Scientist: The target is a CARD domain-containing protein from Oryzias.

Target sequence: TRQQPPPPSMVRDFVQKYKMELITSVADPDPLFDLLLHKKVLSDHSYSEIKALPTDEKKMSKLLMGPYLEAKPACDIVYDFLKKEQPYLVFDLLQK

Starting minibinder: NPNSGAARARRARLRRATKRFYRLYRKYRRAQRDPDFARRFQAGSPGTPAELRLVRQLVRAARRLNRAKEEVQ

Computed backbone of the complex, before any changes:
Amino acid sequence: TRQQPPPPSMVRDFVQKYKMELITSVADPDPLFDLLLHKKVLSDHSYSEIKALPTDEKKMSKLLMGPYLEAKPACDIVYDFLKKEQPYLVFDLLQK
Amino acid sequence: NPNSGAARARRARLRRATKRFYRLYRKYRRAQRDPDFARRFQAGSPGTPAELRLVRQLVRAARRLNRAKEEVQ
């Protein structure tokens, strides 16, 4: 049976469902923050606050636990980035 | 104290975690050359046990790398 791509609400649910795993498992997230600034998901202020944190895990926690990804388009951007740039992580999480 | 034995040990763990992650990432990239693996991976279909083991090892290595970065900060 062929697996279907998830519907749009499932893409948002992916980021929210796997939030804790993403916080600990995304190495080198700075390109993600750059993308989110470019796409105007993050304001200059929010981007600066995240970039000032001392570790990648703290940066990811701020991003994922904060209010920045409440809108569906923002979750889609994060999912698409992970699928393209860290597809092994997406594959592993979807096998759960 | 940045010169303590403990601090040197934390930096050594970071170097080792970095090497392990990139070794596994290269192995993963080589595995992606198999068109059946690439197709299953793209489609989100269940992988073979060997493919799943490799991907799980890579994800664990990423977590360990992130933890090691936490320790040296």

Colleague: All the structures and binding outcomes here are computed predictions, not measurements.

Scientist: The first mutant has glutamate in place of Pro46, a binder loop residue that only grazes the target's Gln95. Is its predicted binding better, worse or the same as the starting sequence's?

Colleague: Worse, so the start remains the parent sequence. The mutant has no reliable placement on the target, leaving no new contacts to examine. Proline restricts the backbone and may help shape this loop.

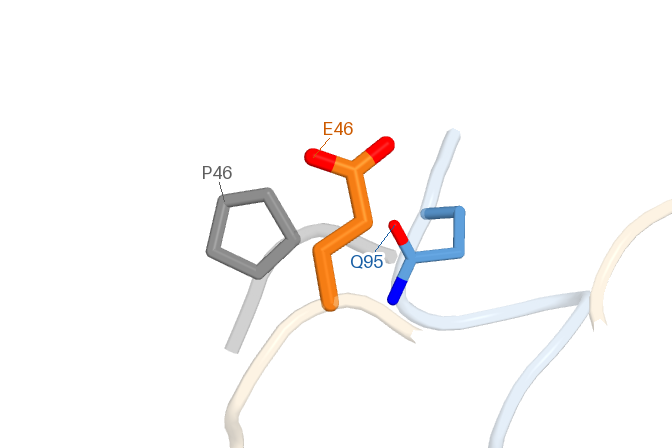
Glutamate in place of Pro46 near target Gln95, with the old side chain gray, the new one orange and target residues blue. In every panel, a dashed line is a polar contact in that particular model; some don't hold up in repeat predictions, and the text doesn't count them.

Scientist: Take phenylalanine in place of Tyr25, which rests against the target's Tyr88 from the binder's first helix. Is this predicted to be a poorer binder?

Colleague: No, a roughly equivalent one, and the parent sequence stays. Phenylalanine still meets Tyr88, suggesting that the hydroxyl matters little. Elsewhere, binder Phe21 gains contact with target Ala27, while binder Leu52 loses target Gln95.

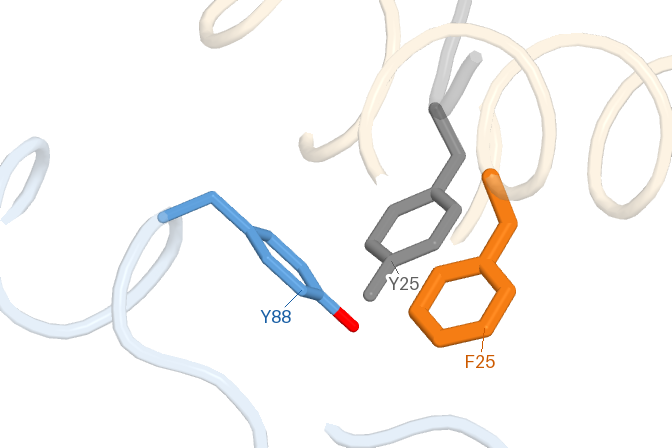
Phenylalanine in place of Tyr25, with target Tyr88.

Scientist: Arg67, in the binder's third helix, has no lasting contact with the target. Tell me what glutamate in its place does to predicted affinity.

Colleague: It lowers it, so arginine stays. No dependable bound arrangement emerges, and direct contacts don't explain the loss. A negative charge near the target's Glu57 may be unfavorable.

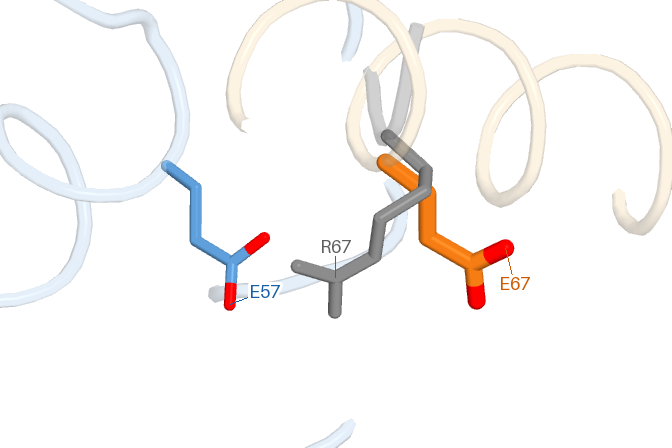
Glutamate in place of Arg67, with target Glu57.

Scientist: Phe41, in the binder's second helix, lies against target Pro87, Tyr88 and Phe91. Is it correct that leucine in its place outperforms the parent sequence in modelled binding?

Colleague: Correct, by a large margin, and this mutant becomes the parent sequence. Leu41 keeps Pro87 and Phe91, gives up Tyr88, and hydrogen-bonds through its backbone to target Lys83. Binder Arg56 also gains a salt bridge with target Asp92. The smaller hydrophobic side chain may let the helix settle more comfortably.

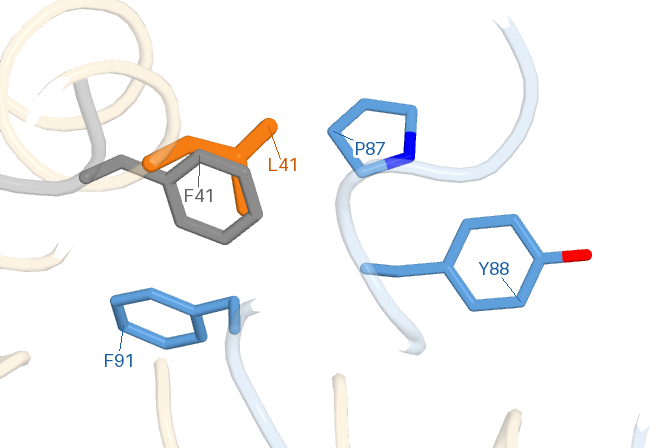
Leucine in place of Phe41, with target Pro87, Tyr88 and Phe91.

Scientist: Leu58, in the binder's third helix, contacts target Tyr88. Suppose I claim that arginine in its place gives a better predicted binder. Agree or disagree?

Colleague: Disagree; it is predicted to bind far worse, and leucine stays. The complex is too uncertain to assign contacts. A long, charged side chain probably fits badly where a hydrophobic one meets the tyrosine ring.

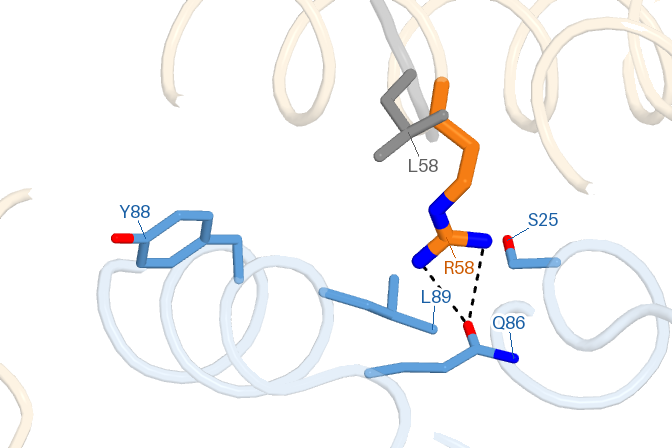
Arginine in place of Leu58, with target Ser25, Gln86, Tyr88 and Leu89.

Scientist: Tyr28, in the binder's first helix, also touches target Tyr88. Does phenylalanine in its place compromise predicted recognition?

Colleague: No, predicted recognition improves, and the replacement joins Leu41 in the parent sequence. Phe28 reaches target Pro87 as well as Tyr88, and binder Val59 regains a contact with Tyr88. In exchange, binder Leu41, Leu52 and Arg56 lose target Pro87, Phe91 and Asp92, respectively. A ring without a hydroxyl may suit the nonpolar surface of Pro87 better.

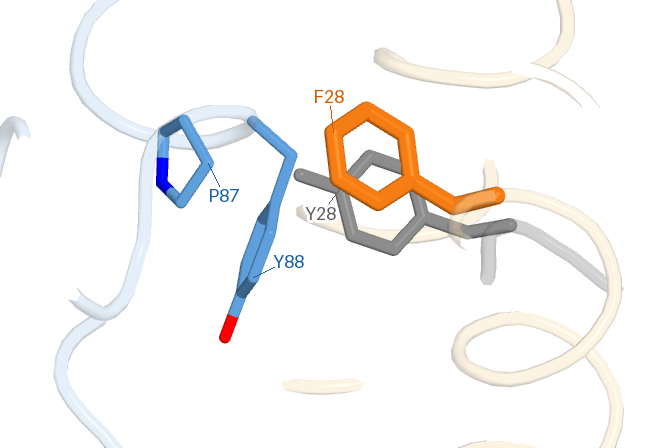
Phenylalanine in place of Tyr28, with target Pro87 and Tyr88.

Scientist: Now arginine in place of Val59, which sits in the binder's third helix against target Tyr88, Leu89 and Asp92. Is predicted binding better, worse or the same?

Colleague: Worse, so valine remains. Arg59 touches target Ser25, Leu89 and Leu93, and both it and binder Arg56 form salt bridges with Asp92. However, it leaves Tyr88, and binder Arg63 loses its hydrogen bond to target Ser25. The added charge pairs apparently cannot make up for valine's compact fit.

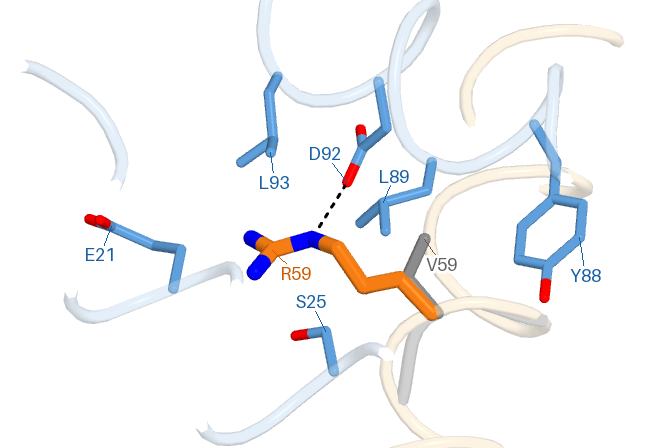
Arginine in place of Val59, with target Glu21, Ser25, Tyr88, Leu89, Asp92 and Leu93.

Scientist: Leu52, in the same binder helix, leans on target Gln95. Is the mutant with glycine in its place expected to be a poorer binder?

Colleague: Yes, a poorer one, and it is set aside. Gly52 makes no consistent target contact, and the backbone of binder Gly47 loses its hydrogen bond to Gln95. Glycine removes the side chain and may also loosen the helix and neighboring loop.

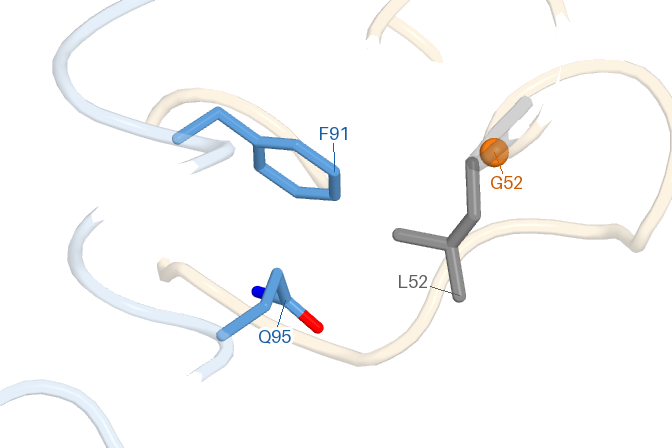
Glycine in place of Leu52, with target Phe91 and Gln95.

Scientist: Near that helix's end, binder Glu70 touches and hydrogen-bonds to target Thr55. It forms a salt bridge with target Lys58 but lies close to the like-charged target Glu57. What does arginine in its place do to predicted affinity?

Colleague: It lowers it, so glutamate stays. Arg70 pairs with Glu57 but abandons Thr55 and Lys58, and binder Val59 slips off target Tyr88. Glutamate's interactions seem to be worth more than relief from the nearby repulsion.

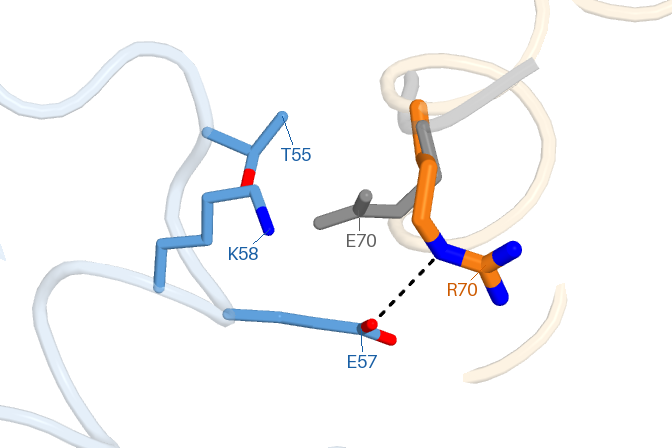
Arginine in place of Glu70, with target Thr55, Glu57 and Lys58.

Scientist: Consider isoleucine in place of binder Leu58, which contacts target Tyr88. Is it correct that this outperforms the parent sequence in modelled binding?

Colleague: Incorrect; predicted performance is on par, and leucine is retained. Ile58 still meets Tyr88, although binder Val59 no longer does. Set beside the arginine mutant, this suggests that hydrophobic character matters more here than exact branching.

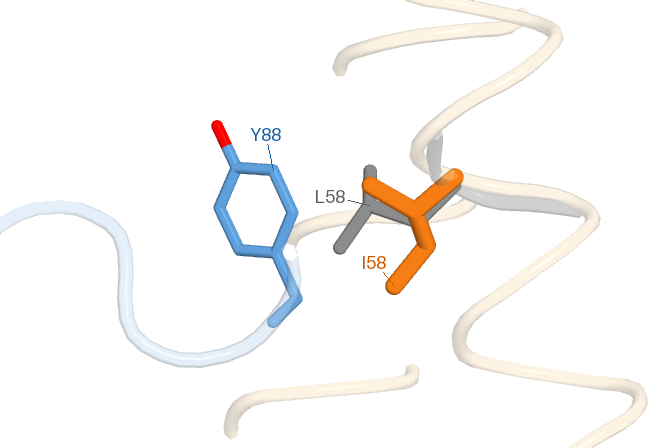
Isoleucine in place of Leu58, with target Tyr88.

Scientist: Suppose I claim that lysine in place of binder Tyr25, which rests on target Tyr88, gives a better predicted binder. Agree or disagree?

Colleague: Agree, it is predicted to bind better, and Lys25 enters the parent sequence. Lysine only brushes Tyr88, while binder Phe21 gains target Ala27. That gain also appears with phenylalanine at position 25, without benefit, so contacts alone don't explain the result. Longer-range attraction to target Glu85 is a possibility, though no salt bridge is predicted.

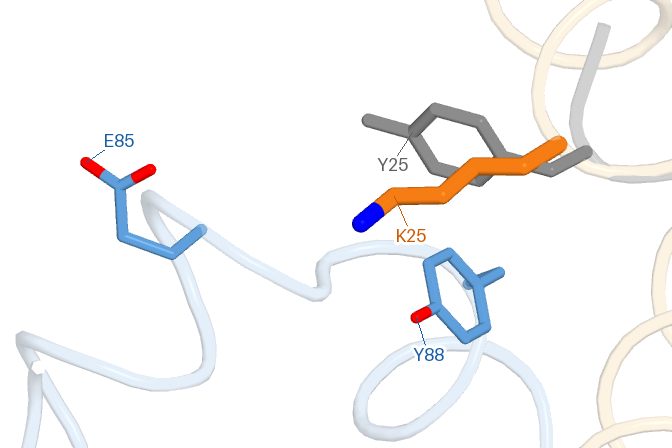
Lysine in place of Tyr25, with target Glu85 and Tyr88.

Scientist: Binder Phe28 now lies against target Pro87 and Tyr88. Does putting tyrosine back in its place compromise predicted recognition?

Colleague: Yes, predicted recognition suffers, so phenylalanine stays. Tyr28 keeps Tyr88 but loses Pro87, which binder Leu41 picks up. Backbone hydrogen bonds from binder Leu41 to target Lys83 and from binder Ser45 to target Gln95 disappear, though binder Gln42 gains a bond to the Lys83 backbone. Again, the hydroxyl seems ill suited to this spot.

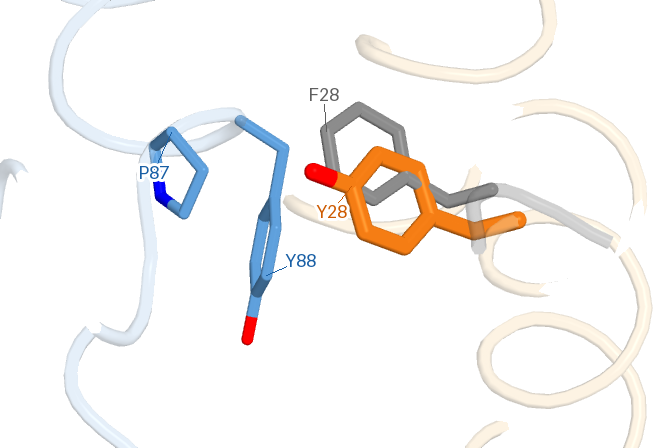
Tyrosine in place of Phe28, with target Pro87 and Tyr88.

Scientist: How about tyrosine in place of binder Glu70, the partner of target Thr55 and Lys58? Is predicted binding better, worse or the same?

Colleague: Worse, and the parent sequence stands. Tyr70 rests against Lys58, without the salt bridge or the hydrogen bond to Thr55. Both tyrosine and arginine remove the like charge near target Glu57 yet fall short, which points to the value of glutamate's polar interactions.

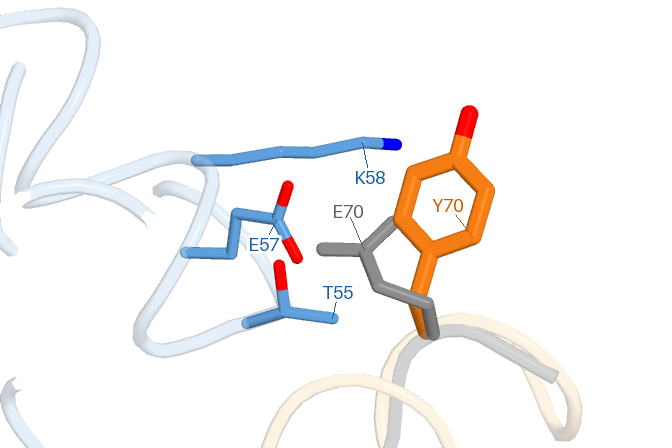
Tyrosine in place of Glu70, with target Thr55, Glu57 and Lys58.

Scientist: Take leucine in place of binder Phe28, the ring against target Pro87 and Tyr88. Is that expected to be a poorer binder?

Colleague: Yes, a poorer one, so Phe28 is kept. Leu28 touches Tyr88 but not Pro87. As with tyrosine, binder Leu41 takes up Pro87, and the backbone hydrogen bonds from binder Leu41 and Ser45 are lost. Being hydrophobic is apparently not enough; phenylalanine's size and flat shape probably matter too.

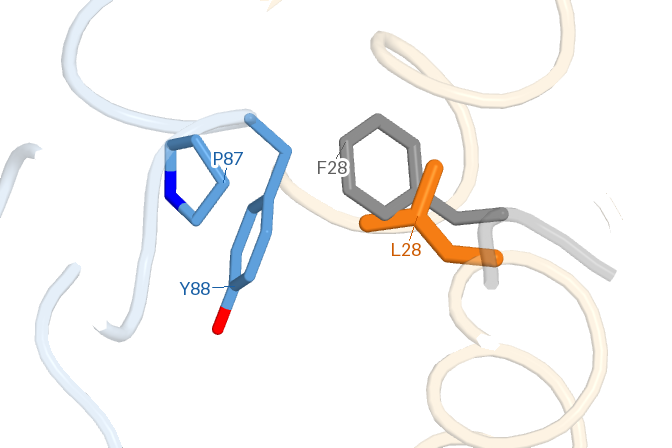
Leucine in place of Phe28, with target Pro87 and Tyr88.

Scientist: Lys69, in the binder's third helix, forms a salt bridge with target Asp56. Tell me what tyrosine in its place does to predicted affinity.

Colleague: It lowers it, and lysine remains. Tyr69 lies against target Thr55 and Asp56, but a neutral ring cannot supply the charge pairing, which likely accounts for the decline.

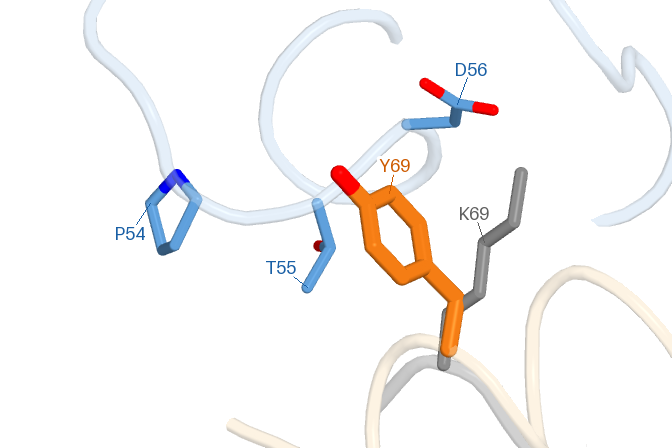
Tyrosine in place of Lys69, with target Pro54, Thr55 and Asp56.

Scientist: Ser45, in a binder loop, hydrogen-bonds through its backbone to target Gln95. Is it correct that aspartate in its place outperforms the parent sequence in modelled binding?

Colleague: Incorrect; the two are predicted to be about level, and serine stays. Asp45 makes the same backbone bond, which plausibly explains why changing the side chain matters little.

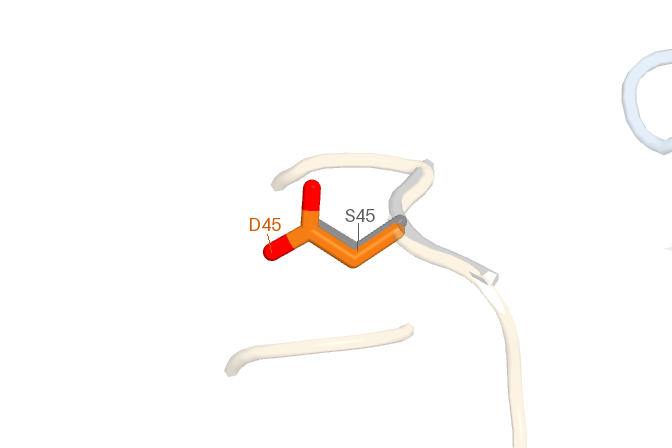
Aspartate in place of Ser45, with no target residue close enough to be drawn.

Scientist: Which sequence comes out best overall?

Colleague: The one with leucine in place of Phe41, phenylalanine in place of Tyr28 and lysine in place of Tyr25. It is predicted to bind far better than the start, and its interface is modelled with confidence.

Its sequence: NPNSGAARARRARLRRATKRFYRLKRKFRRAQRDPDFARRLQAGSPGTPAELRLVRQLVRAARRLNRAKEEVQ

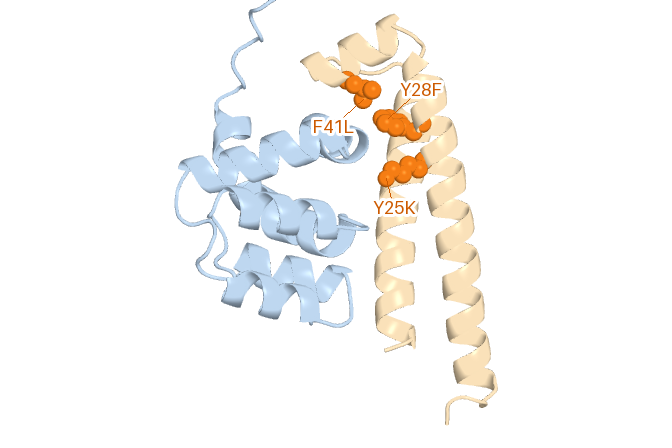
The whole final complex, with the target pale blue, the binder pale orange and the side chains that differ from the start as orange spheres.

Scientist: What does this target want from a binder?

Colleague: The predictions favor well-fitted hydrophobic side chains along the target helix bearing Pro87, Tyr88, Leu89 and Phe91. On the binder, that means phenylalanine at 28, leucine at 41 and 52, leucine or isoleucine at 58, and valine at 59. Binder Val55 also sits on this patch, though it is not varied. At binder position 25, lysine is favored over either aromatic residue tried.

At the polar patch, they favor binder Lys69 facing target Asp56, and binder Glu70 facing target Thr55 and Lys58. Binder Arg63 and Asn66 add hydrogen bonds along target Thr24 to Val26, but their importance is untested. Binder position 45 bonds through its backbone and accepts serine or aspartate.

The predictions argue against giving the binder arginine at 59 or especially 58, phenylalanine at 41, tyrosine or leucine at 28, or glycine at 52, and against breaking the existing salt bridges at 69 and 70. They also disfavor glutamate in place of binder Pro46 or Arg67, even though those residues make little or no contact with the target.